User: The target is Immunity protein 8 from Flavobacteriaceae: MEFIIDIKLNLKFTLENGFEISETKDFGMAQFCLLKYPILDLEIWKDRFDYNAIIAYNEEKYNVIHIANFLNDKEIKYSFFDFGFETREIDAKRFLTQLDQIIRVEFDKILEFLFIISPQKQNDFDRYCEETNAKLKGW

The starting nanobody, numbered sequentially along its chain, is: DVQLVESGGGLVQPGGSLRLSCAASESTYSSKTAAWYRQGPGEQRELVAVIFSSGAINYADSVKGRFTISRDNAKNMVYLLMSNLRPEDTAVYYCNRGVLGPWGQGTQVTVSS

Backbone model:
Amino acid sequence: MEFIIDIKLNLKFTLENGFEISETKDFGMAQFCLLKYPILDLEIWKDRFDYNAIIAYNEEKYNVIHIANFLNDKEIKYSFFDFGFETREIDAKRFLTQLDQIIRVEFDKILEFLFIISPQKQNDFDRYCEETNAKLKGW
Amino acid sequence: DVQLVESGGGLVQPGGSLRLSCAASESTYSSKTAAWYRQGPGEQRELVAVIFSSGAINYADSVKGRFTISRDNAKNMVYLLMSNLRPEDTAVYYCNRGVLGPWGQGTQVTVSS
Repeated sequence: MEFIIDIKLNLKFTLENGFEISETKDFGMAQFCLLKYPILDLEIWKDRFDYNAIIAYNEEKYNVIHIANFLNDKEIKYSFFDFGFETREIDAKRFLTQLDQIIRVEFDKILEFLFIISPQKQNDFDRYCEETNAKLKGW
Repeated sequence: DVQLVESGGGLVQPGGSLRLSCAASESTYSSKTAAWYRQGPGEQRELVAVIFSSGAINYADSVKGRFTISRDNAKNMVYLLMSNLRPEDTAVYYCNRGVLGPWGQGTQVTVSS
């Protein structure tokens, strides 16, 4: 629907560089698009005003914004698009433009992390995600 | 604009060897990561081998122990040494700098008796 059009317009680099739209689903207030890449899937979710992208690799799922920030010295380099915590003006175009940039700039590092992950690195990442989520919720 | 040229493909008998080469124009990308992909007749494109900027290497299970990815920084070249080739290795082989496309024309490898 409208979200799939936004994906095609704003994920140009991603779609031109090996990711293919495989599936779209509309759940009413939520929309889903699956992009396939030879060794992983990229799930794109819209839930009203919340936008998320998830990498599915070897039966594990990773929030793209979290992993990209973690690999950039655990700093918040890329913005989250969660309901009610950033601005009401955040829209599909801004989310998708940032996602396309993350793929263009960070994907090599993300893939290397996934290929070489260890129990220690996984624990560090999980802890980072928990701490970051607590901050984003404003607690 | 970077131009990537794959070469070294050809017709070879089962059990044979080939070395594929990937040349880049004088452009320098921020990433030293390089990868080889292949696409066989009627098949989806698959990652064959990757060498990351860190020097870490990963291979598809189907080629482990038979293929070796390497690079020569002095020549700005990336190679795929393919040994003990099998008919199922028949495909067009593509390289890139980084792990993402776009895809070029590739080089055909045909393993046939």

Advisor: Nothing here is measured; all structures and outcomes are computed predictions.

User: Is changing the binder's Val50 to Ile, Ser54 to Tyr and Gly98 to Arg predicted to harm or help the complex?

Advisor: To harm it greatly. In CDR2, Val50 rests against target Phe115 and Ser54 hydrogen-bonds to target Glu112, while Gly98 in CDR3 grazes target Asp108. The bulkier mutant has no reliable placement, and no single change can be blamed.

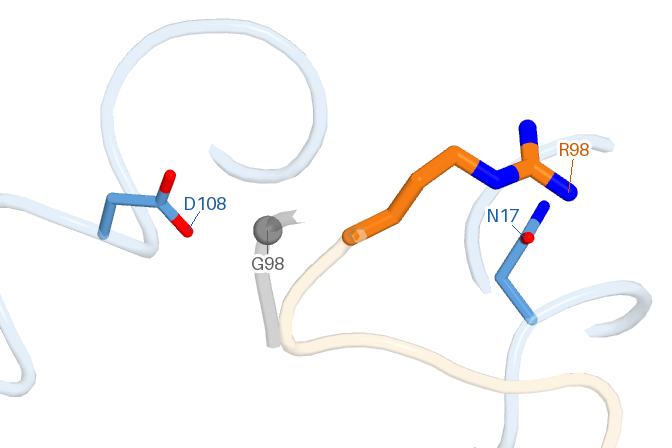
Gly98 to Arg near target Asn17 and Asp108, with the old side chain gray, the new one orange and target residues blue. The close-ups each come from a single predicted structure, whose polar contacts are dashed; the text goes by what most predictions agree on, which may be fewer bonds.

User: Does the mutant with Ser31 to Lys, Gly98 to Asn and Leu100 to Asn lose or gain predicted affinity?

Advisor: It loses a great deal, and its position becomes uncertain. Ser31 in CDR1 and Gly98 only brush target Asp108, but Leu100 nestles among target Phe13, Tyr37, Ile103 and Phe107. Polar asparagine may suit that greasy patch poorly, though it isn't tested alone.

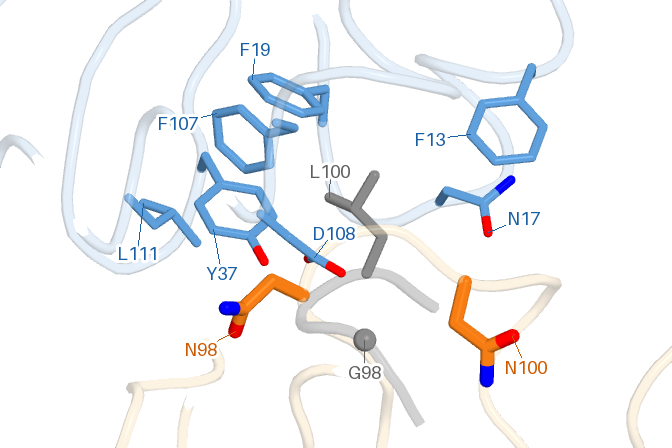
Leu100 to Asn and Gly98 to Asn, with target Phe13, Tyr37, Phe107 and Asp108.

User: What happens to modelled binding when the binder carries Ala56 to Ile?

Advisor: It probably improves, making this the running best. Alanine in CDR2 touches target Ile116; isoleucine keeps that contact and also reaches Glu112, plausibly covering more of the target's helix.

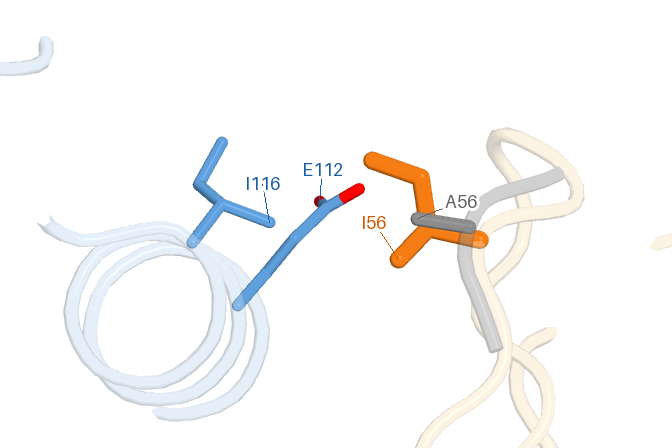
Ala56 to Ile, with target Glu112 and Ile116.

User: Assess whether Val99 to Leu with Leu100 to Tyr damages predicted binding.

Advisor: It does, severely. Val99's backbone hydrogen-bonds to target Tyr37 and Asp108, and its side chain meets Phe107, Asp108 and Leu111. Binder Leu100 lies against target Asn17, Phe19, Tyr37, Ile103 and Phe107. The mutant finds no convincing fit, perhaps because enlarging both crowds this arrangement of CDR3.

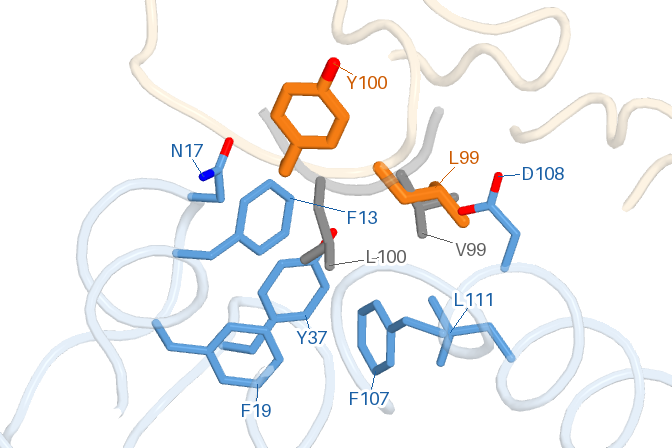
Leu100 to Tyr and Val99 to Leu, with target Phe19, Tyr37, Phe107 and Leu111.

User: Would Gly101 to Asn be a predicted gain or loss?

Advisor: A loss. Gly101 in CDR3 makes a backbone-to-backbone hydrogen bond with target Asn17. Asparagine loses it and merely skims target Glu16, Asn17 and Gly18, although binder Trp103 picks up target Pro38. Glycine's flexibility may be what allows that bond.

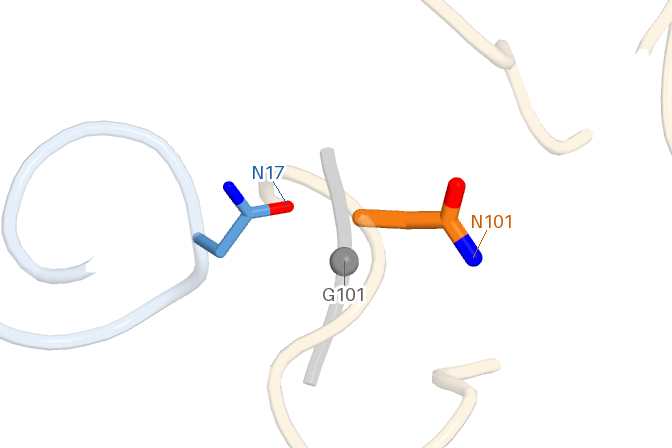
Gly101 to Asn, with target Asn17.

User: Is combining Asn58 to His, Gly98 to Leu and Val99 to Leu expected to be harmful or helpful?

Advisor: Helpful, and all three join the running best. His58 in CDR2 keeps asparagine's contact with target Phe115, but the binder shifts. Leu98 takes on Val99's former role, bonding through its backbone to target Tyr37 and leaning on Asp108 and Leu111. Leu99 now meets target Phe13, Arg104 and Phe107.

Binder Leu100 leaves target Phe19 for Gly18 and a backbone bond with Asn17, while the binder's framework Tyr37 loses its hydrogen bond to target Tyr37. CDR3 seems to slide along by one residue, though the credit belongs to the whole set.

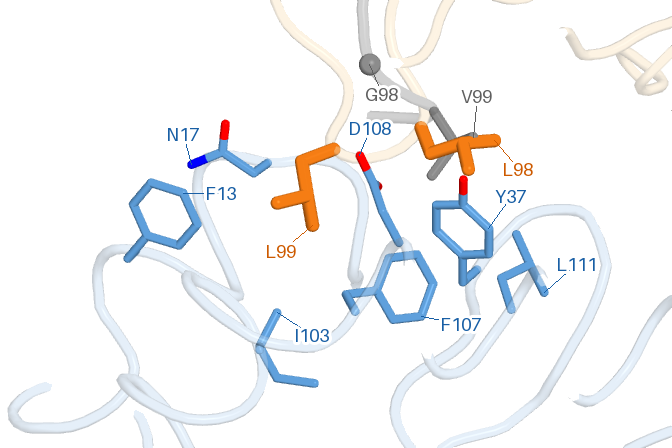
Val99 to Leu and Gly98 to Leu, with the old binder overlaid on the new pose, near target Phe13, Tyr37, Phe107 and Leu111.

User: Does Ser54 to Ile lose or gain predicted affinity relative to the running best?

Advisor: It loses heavily, leaving no dependable complex. Serine's hydroxyl bonds to target Glu112, and the larger, nonpolar isoleucine has no such group to offer.

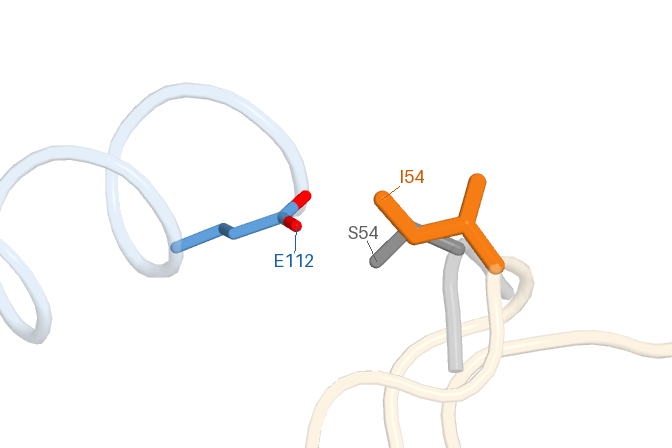
Ser54 to Ile, overlaid on the earlier design's pose, with target Glu112.

User: What happens to modelled binding with Leu100 to Val?

Advisor: It probably deteriorates. The backbone bond to target Asn17 survives, but valine touches only that residue, apparently too short to reach target Gly18, Tyr37 and Pro38 as leucine does.

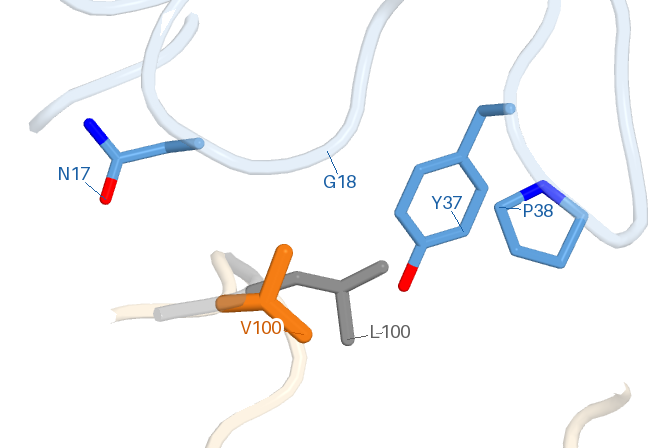
Leu100 to Val, with target Asn17, Gly18, Tyr37 and Pro38.

User: Assess whether Phe52 to Ile, Leu99 to Met and Leu100 to Ile together damage predicted binding.

Advisor: They do, badly, and the mutant can't be placed reliably. Phe52 in CDR2 lies across target Leu111, Glu112 and Phe115, Leu99 against Phe13, Arg104 and Phe107, and Leu100 beside Gly18, Tyr37 and Pro38. All three stay hydrophobic, which suggests that shape matters too.

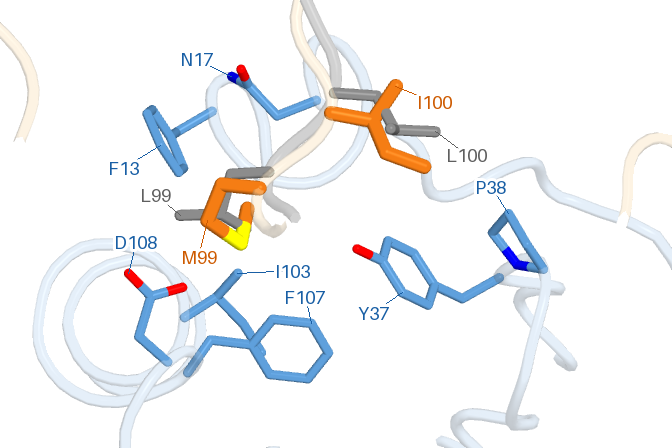
Leu99 to Met and Leu100 to Ile, with target Phe13, Tyr37, Pro38 and Phe107.

User: Would Phe52 to Val alone be a predicted gain or loss?

Advisor: A large loss, with no trustworthy binding position. Valine presumably can't span target Leu111, Glu112 and Phe115 like the broad phenyl ring.

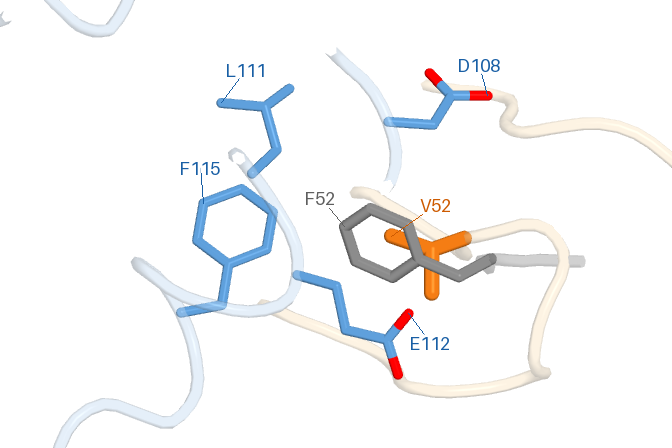
Phe52 to Val, with target Leu111, Glu112 and Phe115.

User: Is Thr33 to His with Val50 to Leu predicted to be harmful or helpful?

Advisor: Harmful. His33 in CDR1 keeps threonine's hydrogen bond and packing with target Asp108, Leu50 still meets target Phe115, and binder Tyr37 gains target Pro38. The contacts don't explain the decline.

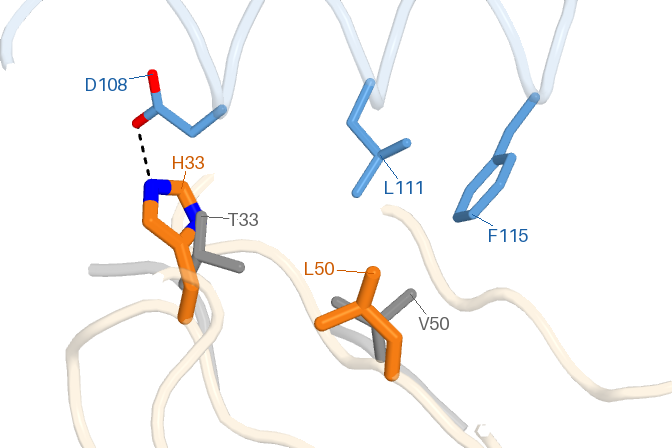
Thr33 to His and Val50 to Leu, with target Asp108, Leu111 and Phe115.

User: Does the mutant with Thr33 to Lys, Leu98 to Val and Leu99 to Tyr lose or gain predicted affinity?

Advisor: It loses sharply, with no settled placement. Lysine could in principle pair with target Asp108, Thr33's partner. However, Val98 offers less reach toward target Leu111, and Tyr99 may crowd target Phe13 and Phe107. Any of the three could be responsible.

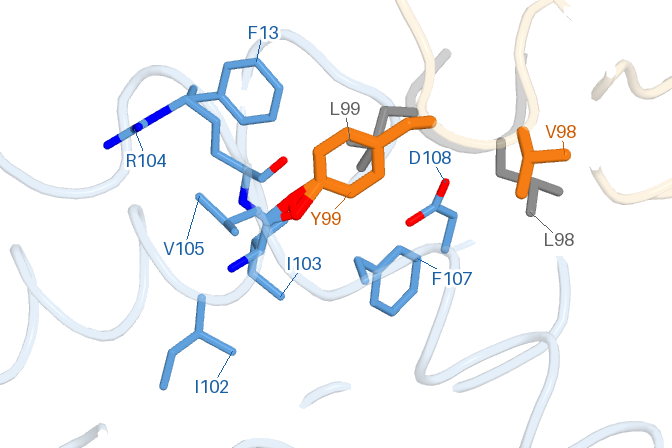
Leu99 to Tyr and Leu98 to Val, with target Phe13, Arg104, Phe107 and Asp108.

User: What happens to modelled binding with Phe52 to Tyr and Leu100 to Phe?

Advisor: It probably deteriorates greatly. Phe100 keeps leucine's contacts, while Tyr52 trades target Leu111 for Asp108 and bonds to Glu112's backbone. Binder Ser54 loses its bond to Glu112, and Thr33 its packing against Asp108. The extra hydroxyl may unsettle CDR2, but that change isn't isolated.

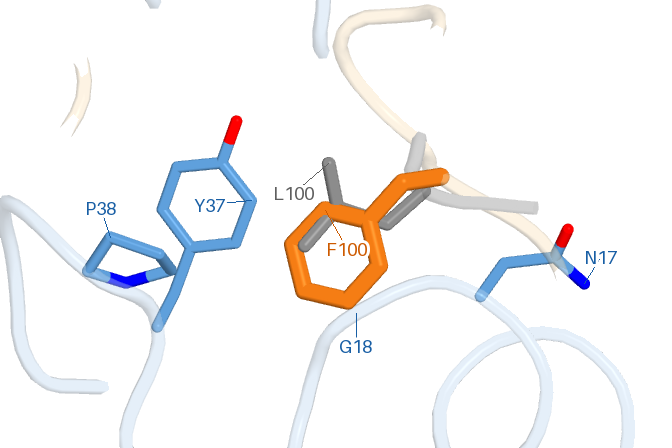
Leu100 to Phe, with target Asn17, Gly18, Tyr37 and Pro38.

User: Assess whether Leu98 to Glu damages predicted binding.

Advisor: It does, greatly. Glutamate gives up target Leu111 and the backbone bond to target Tyr37, and hardly meets Asp108, whose like charge may repel it. The binder shifts, so its Leu99 and Tyr37 bond to target Tyr37 instead. Leu99 loses target Phe13, and Leu100 loses Gly18 and its bond to Asn17.

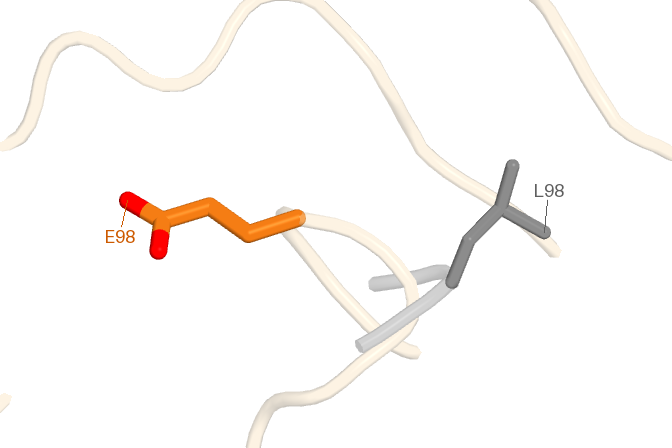
Leu98 to Glu, with the old binder overlaid on the new pose and no target residue near enough to draw.

User: Would Tyr29 to Phe with Leu100 to Tyr be a predicted gain or loss?

Advisor: A gain, and both enter the running best. Position 29 in CDR1 has no lasting target contact either way. Tyr100 gives up packing against target Tyr37, keeps Gly18, Pro38 and the backbone bond to Asn17, and adds a hydrogen bond to Gly18's backbone. That may explain the gain, though Phe29 could contribute indirectly. Tyr100 fared poorly alongside Leu99 earlier, so the CDR3 shift since then may be what makes room for it.

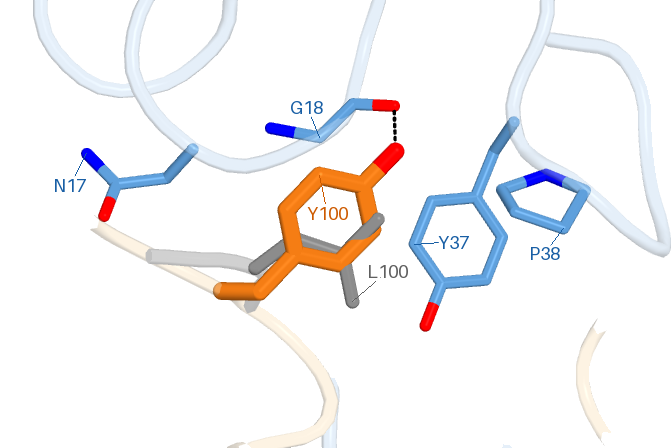
Leu100 to Tyr, with target Asn17, Gly18, Tyr37 and Pro38.

User: Is Thr33 to Asp with Leu99 to Trp expected to be harmful or helpful?

Advisor: Very harmful, and no credible complex emerges. Asp33 would put a negative charge beside target Asp108, where threonine sits, and tryptophan may overfill leucine's place among target Phe13, Ile103 and Phe107. Their effects can't be separated.

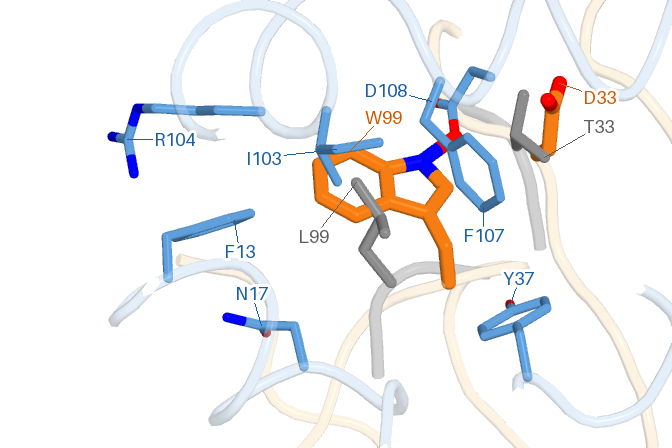
Leu99 to Trp and Thr33 to Asp, with target Phe13, Ile103, Phe107 and Asp108.

User: Does Ser54 to Val lose or gain predicted affinity?

Advisor: It loses a lot. Valine only grazes target Glu112 and, like isoleucine, lacks the hydroxyl for serine's hydrogen bond.

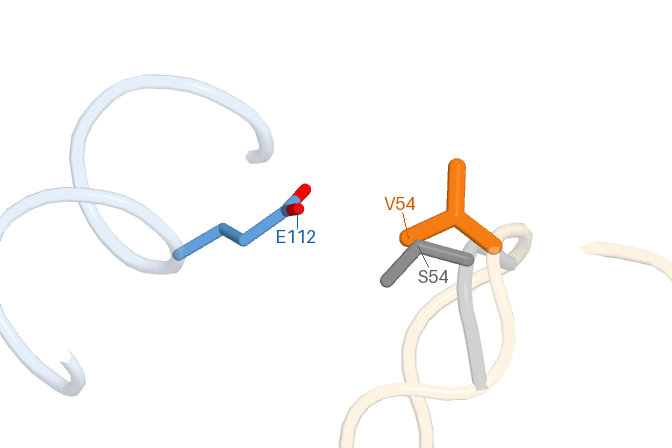
Ser54 to Val, with target Glu112.

User: What happens to modelled binding with Ser54 to Asp?

Advisor: It probably deteriorates, though less than with valine. A like charge near target Glu112 replaces the hydrogen bond, while binder Phe52 loses target Leu111 and Ile56 loses target Ile116. Repulsion may be nudging CDR2 away.

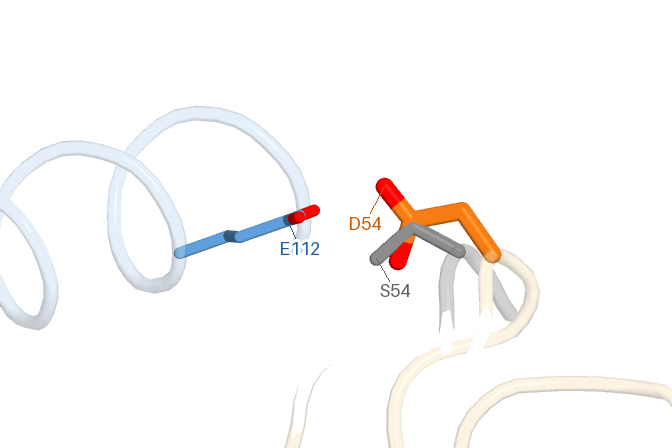
Ser54 to Asp, with target Glu112.

User: Which design is best overall?

Advisor: The one carrying Tyr29 to Phe, Ala56 to Ile, Asn58 to His, Gly98 to Leu, Val99 to Leu and Leu100 to Tyr. It is predicted to bind far better than the start, with a confidently modelled interface.

Its sequence is: DVQLVESGGGLVQPGGSLRLSCAASESTFSSKTAAWYRQGPGEQRELVAVIFSSGIIHYADSVKGRFTISRDNAKNMVYLLMSNLRPEDTAVYYCNRLLYGPWGQGTQVTVSS

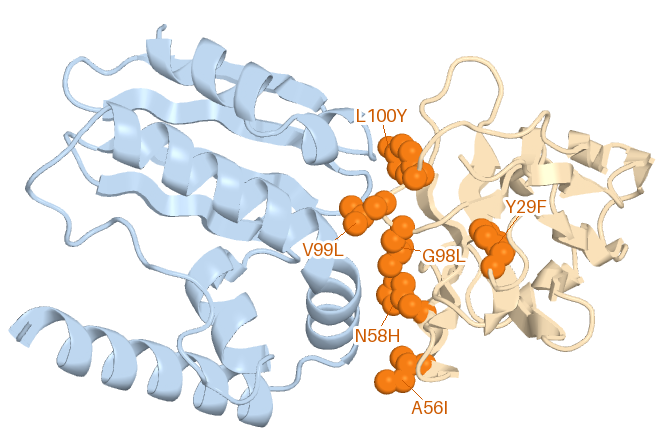
The whole final complex, with the target pale blue, the binder pale orange and side chains that differ from the start as orange spheres.

User: What does this target want from a binder?

Advisor: The predictions favor hydrophobic cover along the target helix from Ile103 to Ile116. That means binder Phe52 across Leu111, Glu112 and Phe115, Ile56 against Ile116, Leu98 by Leu111, and Leu99 among Phe13, Ile103 and Phe107. Binder His58 and Leu47 add contacts with target Phe115 and Ile39, respectively.

Near the target's acidic residues, they favor small, neutral hydroxyl side chains: binder Ser54 bonding to Glu112 and Thr33 beside Asp108. They also favor CDR3 backbone bonds to target Tyr37 and Asn17 and, once that loop has shifted, a tyrosine at 100 reaching target Gly18 and Pro38.

They argue against negative charge at binder positions 54 and 98, nonpolar replacements for Ser54, shrinking 52 or 100 to valine, and, at least before the shift, asparagine at 101. Large aromatics at 99 and aspartate at 33 look risky too, though they appear only alongside other changes.